Engineer: What are we starting from, and how does it sit?

The target is a bacterial nucleotidyltransferase domain-containing protein: MDADAYQAFTTELTRRADADGRFRGLVALGSMAARDYLPDAFSDHDFFAIAWPGHAETLRQERAWLPRAEDIALAFRETAHGLKVVYRDGHLLEFAVFDLEELAYARVNRCRVLLDRGGVADRMDERARDTAAELQRTAPDDASLFGQWLTQVLVGLGRHTRGEVLSGRARLEEAVRLFCVLLARHVPAAEASLLDGLDALRRVERVYPGTGGELARALEGDSPGLARTLLRLAERELSHVAAFPRDGVAAVSARLAPPRRQPPPVRPARRRAPRRRPARARCAR

The starting design is a 67-residue minibinder: SFLRYSEEGIRRRARELADAVKRSGTELKLSDEELFALIYRLVVEDGISNLDELLSAVRAANARAAR

The two are predicted to dock like this:
């Protein structure tokens, strides 16, 4: 979907909500919430549809209120309140339908109110403040984050080494996420406001072009390489933090080091059939 | 996942429902953790969001816990 079609979809969605008496409001979320947002070919629409009491479930069950409803290729309830829609051209909607009471169950960060028939803006502001306070109160301390980060690296390496490549990779990617949480907490950045408090991985490469770029490259390589890069970056960026587990990092780093080489075995001479000079040495590989 | 649920929002609702059960004169047999897990499942997995339906489900679960 190009930028003009993206904006036309937003305008039509808002018009349909405004024309339907069941809607109390419409709220843009994520990147869509930015007034100067420049969509690309993979940009989706993220929104909350706000219903008057008694109308939310009906709207969750219907598709006809969505623009281009005849063009839907996939629609499903991801959660009890949230839905995803994929159109035949590959465009994605991610949305939820709530009434104002049900917004108590939702976490909210960045939003922009597109339609408000009463109390939606105030309720969204309240939810954003409550979400920020909740995240601050429930944030793990540094010792817990470093401990989880390092043990995910160790478990990931162990699983990879015994041939559980899928499980091992998943553990190492969780360690990347935990590293990004610690990075955002302890390493200032001019564009830190672009980070997402609900998803530590979003826009890390932009906010931390050096460290984020090194992580991005490591994620394209193998799991032992990712683990080595992650340990090196943690030492560089976070070793000044009081809770940094220096002894633990040293122990795990030693597990990644190649084993000490033993002297190579003496190779027997090889001959070409039967009395010829040895053929190529039989290679290990 | 697009939609993120608030554990604090669910805990607040669980406290409201616990208070409603106690005000009706019924002893609450469910622990705080059991009640949180029940409300989380009802809201997040089952889509039961309004107070009357949640209260009915809590009363039924509480009666089961009392035997």
């Amino acid at each position: 979907m190009d930028a003009d079609a993206y904006q036309a979809f937003t305008t039509e969605l808002t018009r349909r909500a405004d024309a339907d008496g069941r809607f109390r409001g419409l709220v843009a979320l994520g990147s869509m919430a930015a007034r100067d947002y420049l969509p690309d070919a993979f940009s989706d629409h993220d929104f909350f549809a706000i219903a008057w009491p008694g109308h939310a479930e009906t709207l969750r069950q219907e598709r006809a209120w969505l623009p281009r409803a005849e063009d839907i290729a996939l629609a499903f309830r991801e959660t009890a309140h949230g839905l995803k829609v994929v159109y035949r051209d590959g465009h994605l909607l991610e949305f939820a339908v709530f009434d104002l009471e049900e917004l108590a169950y939702a976490r909210v960060n960045r939003c922009r109110v597109l339609l408000d028939r009463g109390g939606v803006a105030d309720r969204m502001d309240e939810r954003a403040r409550d979400t920020a306070a909740e995240l601050q109160r429930t944030a793990p301390d540094d010792a817990s984050l470093f401990g989880q980060w390092l043990t995910q690296v160790l478990v990931g390496l162990g699983r990879h080494t015994r041939g559980e490549v899928l499980s091992g990779r998943a553990r190492l990617e969780e360690a990347v996420r935990l590293f990004c949480v610690l990075l955002a907490r302890h390493v200032p950045a001019a564009e830190a406001s672009l980070l997402d408090g609900l998803d530590a991985l979003r826009r890390v490469e932009r906010v931390y072009p050096g460290t984020g770029g090194e992580l991005a490259r490591a994620l394209e390589g193998d799991s032992p390489g990712l683990a080595r890069t992650l340990l090196r970056l943690a030492e560089r960026e976070l070793s000044h933090v009081a809770a940094f587990p220096r002894d633990g990092v040293a122990a795990v780093s030693a597990r990644l080091a190649p084993p000490r080489r033993q002297p190579p075995p003496v190779r027997p001479a090889r001959r070409r059939a039967p009395r010829r000079r040895p053929a190529r040495a039989r290679c290990a590989r | 996942s697009f939609l993120r649920y608030s554990e604090e929002g669910i805990r607040r609702r669980a406290r409201e429902l616990a208070d409603a059960v106690k005000r009706s004169g019924t002893e609450l047999k469910l622990s705080d953790e059991e009640l949180f897990a029940l409300i989380y499942r009802l809201v997040v997995e089952d889509g039961i969001s309004n107070l009357d339906e949640l209260l009915s489900a809590v009363r039924a679960a509480n009666a089961r816990a009392a035997r």

Analyst: Every structure and outcome here is computed, and none is measured. The binder's N-terminal loop lies along target strands and loops, pairing backbones with the target's Arg107 and Tyr105. The binder's first two helices and the loop after them gather around that tyrosine.

Engineer: Take Leu3→Asn + Arg13→Leu. Leu3 rests against the target's Phe48, His81 and Phe98, while Arg13 forms a salt bridge with its Glu101 and hydrogen-bonds to its Tyr105.

Analyst: Predicted binding is far weaker, and no reliable pose emerges. A polar amide may suit that aromatic patch poorly, but leucine also gives up arginine's polar bonds, so either could be responsible.

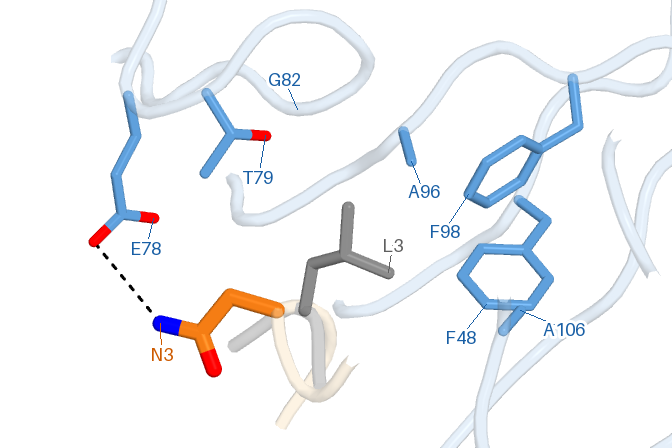
Leu3→Asn near target Phe48 and Phe98, with the old side chain gray, the new one orange and target residues blue. In every panel, a dashed line is a polar contact in that particular model; a bond that most other predictions lack is treated as absent in the text.

Engineer: What about Arg13→Lys + Leu51→Tyr? Arg13 has those same bonds, and Leu51 only grazes the target's Glu101.

Analyst: The variant ranks about the same and isn't kept. Lys13 still leans on target Tyr105 but loses both bonds, and Tyr51 stays peripheral. The salt bridge looks dispensable.

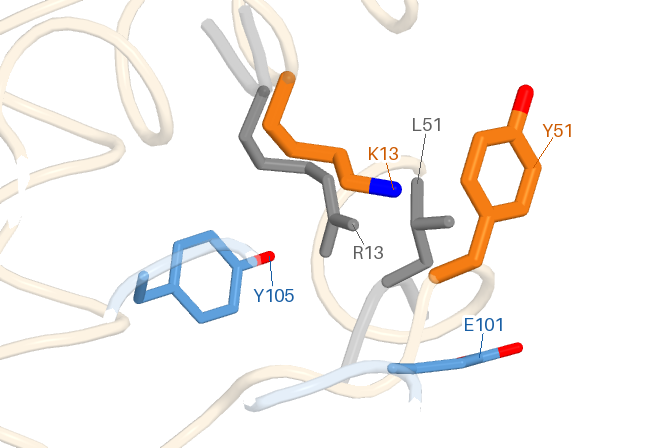
Arg13→Lys + Leu51→Tyr with target Glu101 and Tyr105.

Engineer: And Gly9→Glu + Arg59→Leu? Gly9 brushes the target's Ala104 and Tyr105, and Arg59 has no lasting contact.

Analyst: Computed binding goes up, making this the working design. Glu9 packs against both target residues, plausibly filling space that glycine leaves empty. Leu59 stays off the interface, though its contribution can't be separated. Elsewhere, the binder's Val44 settles against target Thr79, and its Arg13 loses the salt bridge.

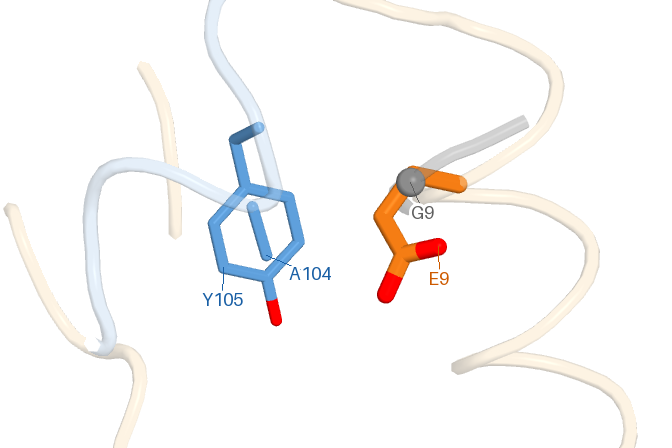
Gly9→Glu beside target Ala104 and Tyr105.

Engineer: How does Arg13→Lys + Gly47→Asp fare? Arg13 hydrogen-bonds to target Tyr105, and Gly47 skims the target's Ala80, His81 and Glu102.

Analyst: It ranks far worse. Asp47 gains a salt bridge with target Arg77 but sits near the like-charged target Glu57. The binder's Lys13 hardly reaches Tyr105, and its Glu9 stops packing there. Lysine was tolerated in the earlier pairing, so I suspect the aspartate.

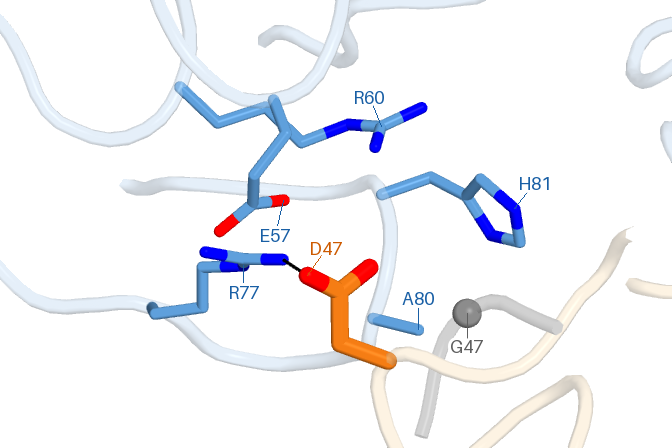
Gly47→Asp among target Glu57, Arg77, Ala80 and His81.

Engineer: Consider Val44→Tyr + Ser49→Asp. Val44 touches target Thr79 and pairs backbones with target Ala80. Ser49 now lies only lightly against the target's Glu102 and Tyr105.

Analyst: This is expected to reduce affinity sharply, and the placement becomes uncertain. Tyrosine may be too bulky there, or aspartate may repel Glu102.

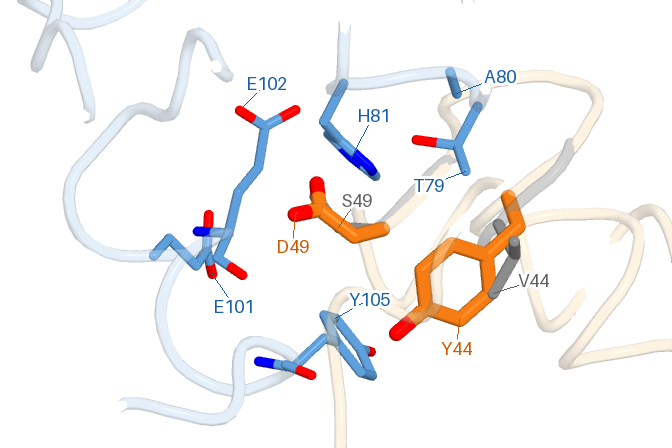
Val44→Tyr + Ser49→Asp laid onto the earlier pose, near target Thr79, Ala80, Glu102 and Tyr105.

Engineer: What happens with Tyr5→Trp + Asp46→Phe? Tyr5 hydrogen-bonds to the target's Thr79 and His81 and packs against them and Tyr105. The binder's Asp46 just reaches target Ala80.

Analyst: Computed binding drops steeply, with no dependable pose. Tryptophan is larger and lacks tyrosine's hydroxyl, so it may not fit that polar niche. Phe46 could also contribute.

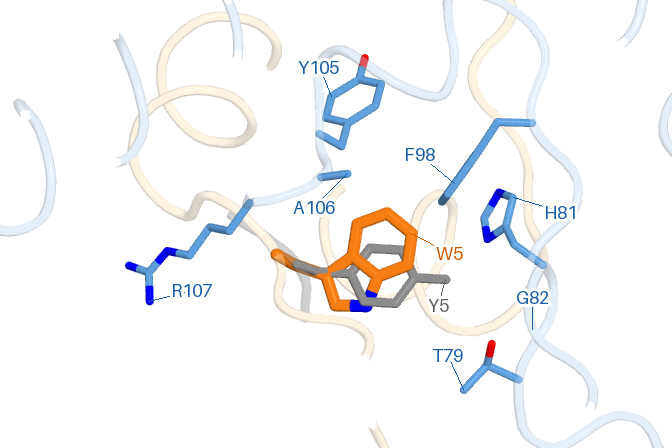
Tyr5→Trp among target Thr79, His81 and Tyr105.

Engineer: Then Phe2→Val + Ser6→Tyr? Phe2 nestles among the target's Leu29, Asp46, Phe48, Glu94, Phe95 and Ala96. Ser6 pairs backbones with target Tyr105 and hydrogen-bonds to target Glu134.

Analyst: That ranks much worse, and its position is unresolved. Valine offers less packing surface, while a ring at position 6 could crowd the backbone pairing.

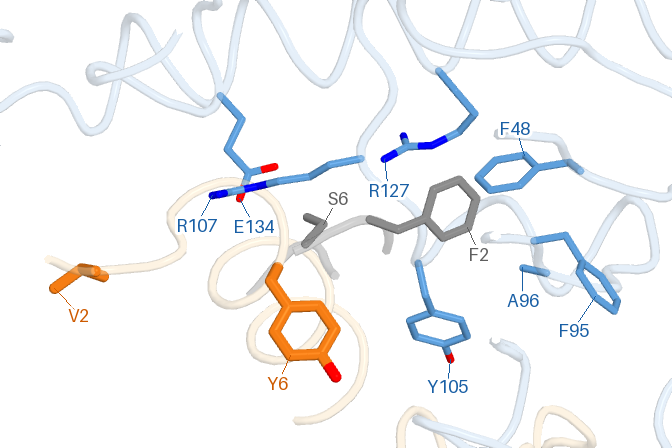
Phe2→Val + Ser6→Tyr laid onto the earlier pose, near target Phe48, Phe95, Tyr105 and Glu134.

Engineer: And Ser6→Gln + Gly47→Ser? Ser6 holds the target's Tyr105 and Glu134, while Gly47 lightly meets its Ala80, His81 and Glu102.

Analyst: Predicted binding is much weaker, without a trustworthy pose. Glutamine may be too long to reproduce serine's bond, or the binder's loop may need glycine's flexibility at 47.

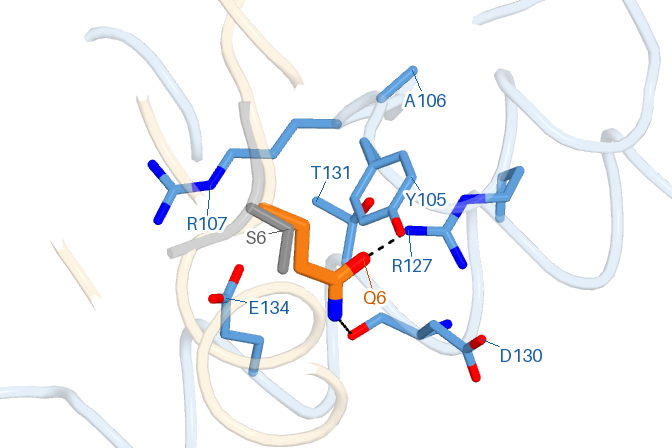
Ser6→Gln near target Tyr105, Arg107 and Glu134.

Engineer: What about Phe2→Gln + Tyr5→Lys? Phe2 covers the patch around target Phe48, and Tyr5 bonds to the target's Thr79 and His81.

Analyst: The pair is expected to reduce affinity greatly, and no clear arrangement appears. Replacing both rings with flexible polar chains probably sacrifices too much packing.

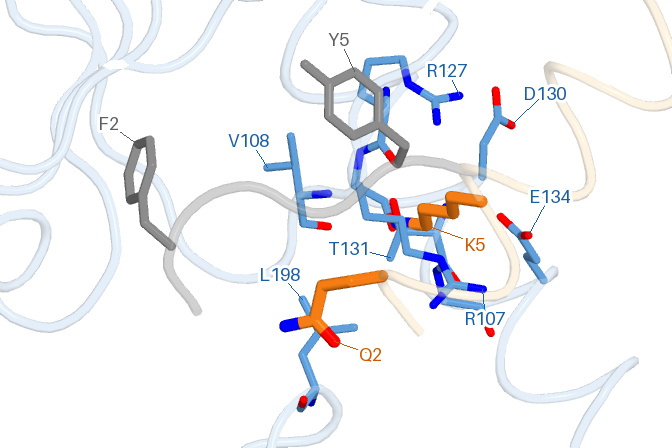
Phe2→Gln + Tyr5→Lys laid onto the earlier pose, with target Arg107, Glu134 and Leu198.

Engineer: Take Tyr5→Glu + Glu8→Thr. Tyr5 occupies that same niche. Glu8 forms a salt bridge with target Arg137 and, despite their like charges, packs against target Glu134 and bonds to it through the backbone.

Analyst: Computed binding falls a long way, leaving the pose in doubt. Glutamate can't supply a ring's flat surface, and threonine can't make a salt bridge. Either loss could matter.

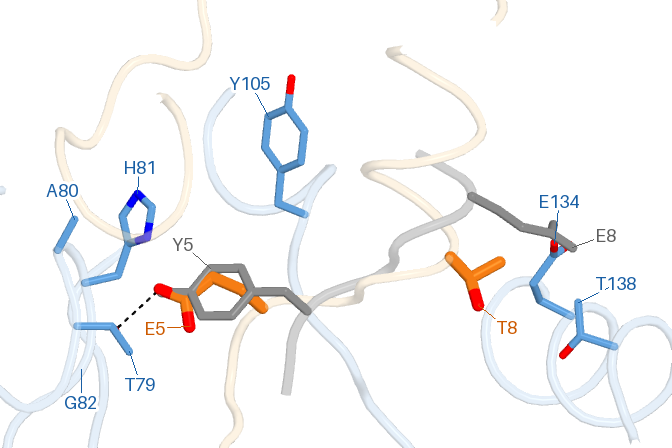
Tyr5→Glu + Glu8→Thr near target Thr79, His81, Tyr105 and Glu134.

Engineer: How about Tyr5→His + Glu8→Met, at the same positions facing the target's His81 and Arg137?

Analyst: It ranks far worse too, with no settled pose. Histidine keeps a ring but may be too short for tyrosine's bonds, and methionine lacks the charge. Every Tyr5 replacement has fared badly, although always alongside another edit.

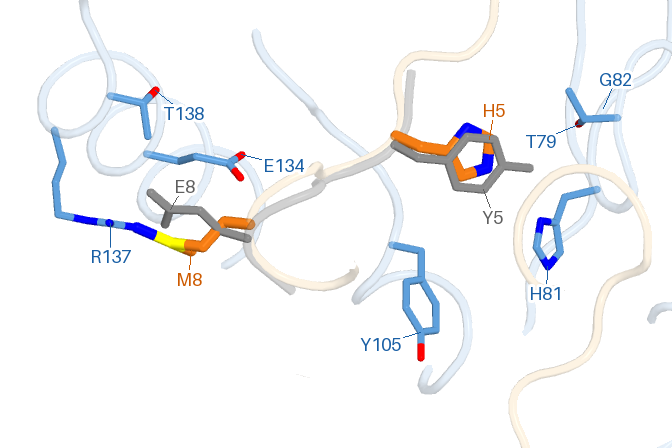
Tyr5→His + Glu8→Met near target Thr79, His81, Glu134 and Arg137.

Engineer: And Phe2→Ile + Leu54→Ala? Phe2 lies against target Phe48 and its neighbors, and Leu54 grazes target Tyr105.

Analyst: Predicted binding is far weaker, and the binder finds no convincing placement. Isoleucine may fit differently from the ring, or alanine may loosen the packing of the binder's third helix.

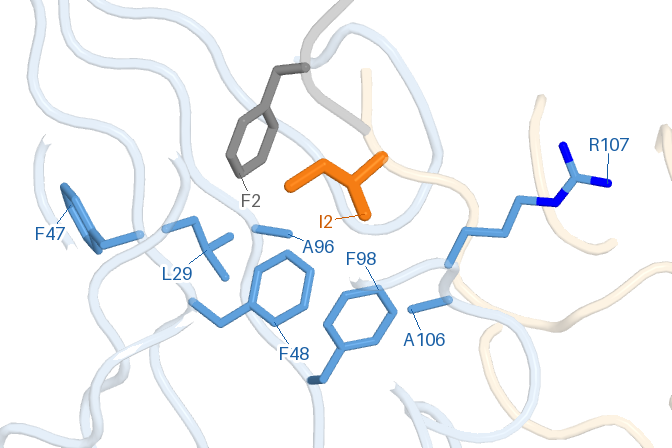
Phe2→Ile laid onto the earlier pose, near target Leu29, Phe48 and Ala96.

Engineer: What does Arg4→Lys + Ser49→Gly do? Arg4 pairs backbones with target Arg107, packs against it and target Leu198, and hydrogen-bonds to Leu198's backbone. Ser49 brushes the target's Glu102 and Tyr105.

Analyst: It is expected to enhance affinity and becomes the working design. Lys4 keeps the pairing and packing, though not the bond to Leu198. Gly49 makes a backbone hydrogen bond to Tyr105, and the binder's Arg13 packs on that ring again. Glycine may let the loop settle closer, but neither edit is isolated.

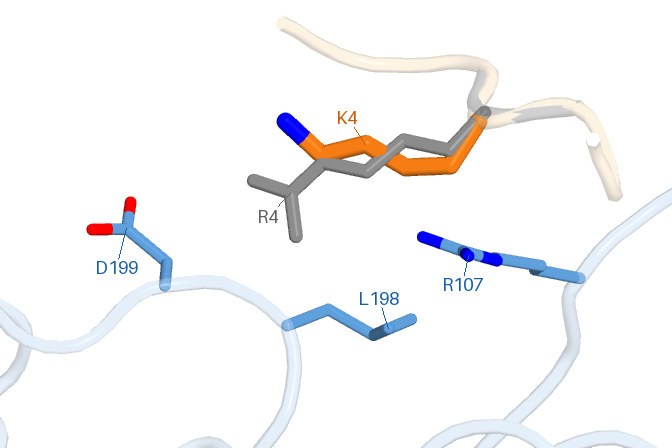
Arg4→Lys beside target Arg107 and Leu198.

Engineer: Consider Phe2→Val + Glu7→Asp. Phe2 packs on the target's Leu29, Asp46, Phe48, Glu94 and Phe95, while Glu7 barely meets its Arg107 and Glu134.

Analyst: Computed binding goes down sharply. Val2 merely grazes Glu94, and Asp7 remains marginal. The binder's Tyr5 and Arg13 also stop packing on target His81 and Tyr105, respectively. Losing the ring's contacts without replacement is a likely cause.

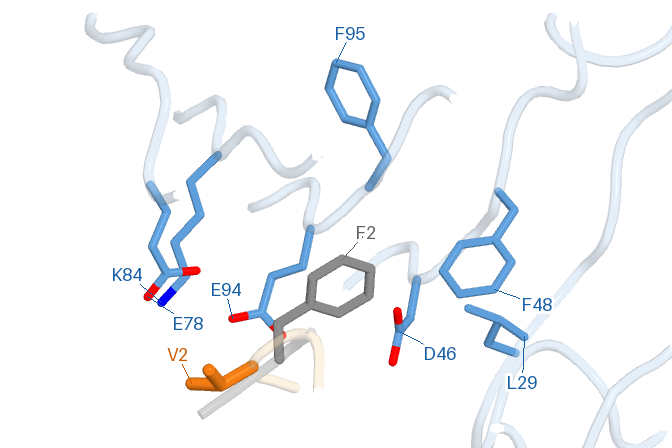
Phe2→Val near target Leu29, Phe48, Glu94 and Phe95.

Engineer: And Val44→Ala + Asp46→Arg? Val44 touches the target's Thr79 and Ala80, and the binder's Asp46 skims Ala80.

Analyst: This one ranks worse. Ala44 keeps the backbone bond to Ala80 but loses the Thr79 packing, which may explain the decline. Arg46 adds no firm contact.

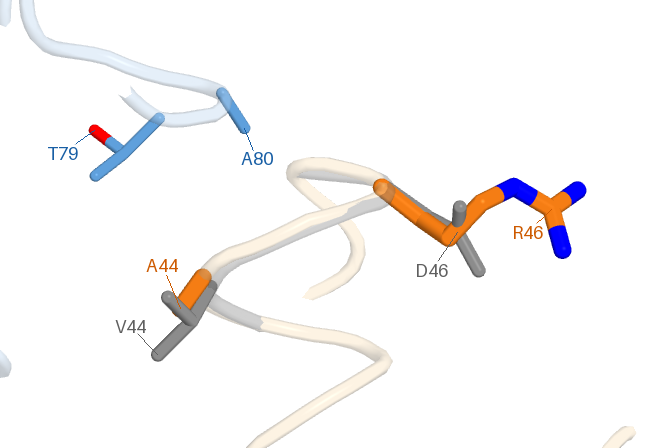
Val44→Ala + Asp46→Arg beside target Thr79 and Ala80.

Engineer: What about Phe2→Val + Leu3→Val? Phe2 still covers the patch around target Phe48 and Phe95, and Leu3 rests on the target's Phe48, His81 and Phe98.

Analyst: Predicted binding is stronger, and both edits are kept. Val2 now packs on the target's Gly82, Lys84, Glu94 and Phe95, and its backbone hydrogen-bonds to target Glu78. Val3 retains only Phe98. Valines favor extended backbones, so together they may reseat this segment along the target's strands. Val2 fared badly in its other pairings, so its value seems to depend on context.

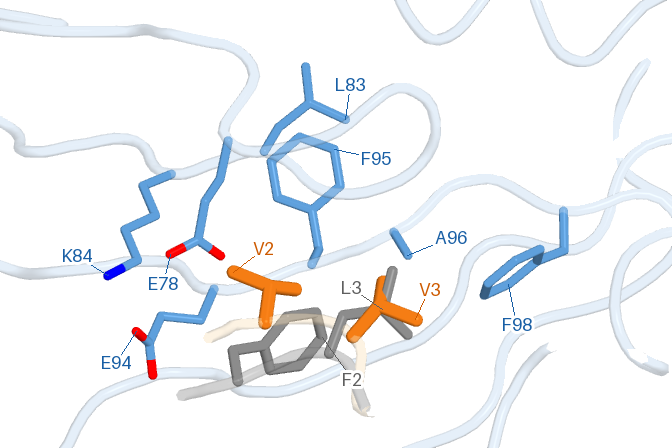
Phe2→Val + Leu3→Val among target Glu78, Lys84, Glu94, Phe95 and Phe98.

Engineer: Which design comes out best overall?

Analyst: That one, carrying Phe2→Val + Leu3→Val + Arg4→Lys + Gly9→Glu + Ser49→Gly + Arg59→Leu. It ranks far better than the start, with a confidently predicted interface.

Its sequence is: SVVKYSEEEIRRRARELADAVKRSGTELKLSDEELFALIYRLVVEDGIGNLDELLSAVLAANARAAR

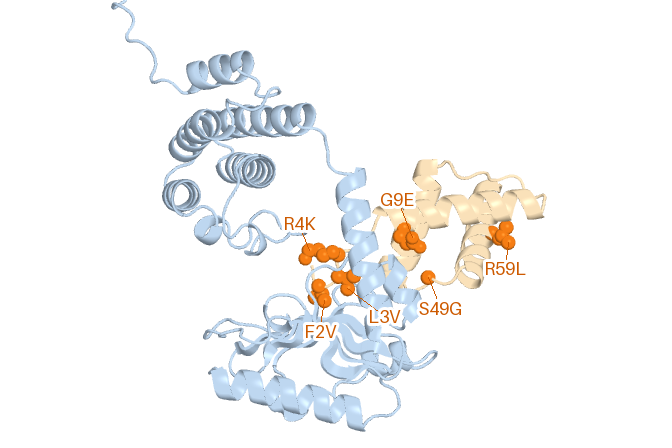
The whole final complex, with the target pale blue, the binder pale orange and side chains that differ from the start as orange spheres.

Engineer: So what does this target want from a binder?

Analyst: The predictions favor an extended N-terminal segment: paired valines at binder positions 2 and 3 against the target's strands, lysine at 4 along target Arg107 and Leu198, tyrosine at 5 bonding to target Thr79 and His81, and a small serine at 6 reaching target Glu134. They also favor enclosing target Tyr105 with the binder's Glu9, Ile10, Arg13, Val43 and Gly49, while its Glu8 meets target Arg137 and its Val44 rests on target Thr79.

They disfavor replacing Tyr5, enlarging Ser6, making binder positions 2 or 3 polar, resizing Val44, putting aspartate at 47 or 49, and shrinking Phe2 without a compatible neighbor. All of this comes from paired edits, so the evidence is firmer for combinations than for any single residue.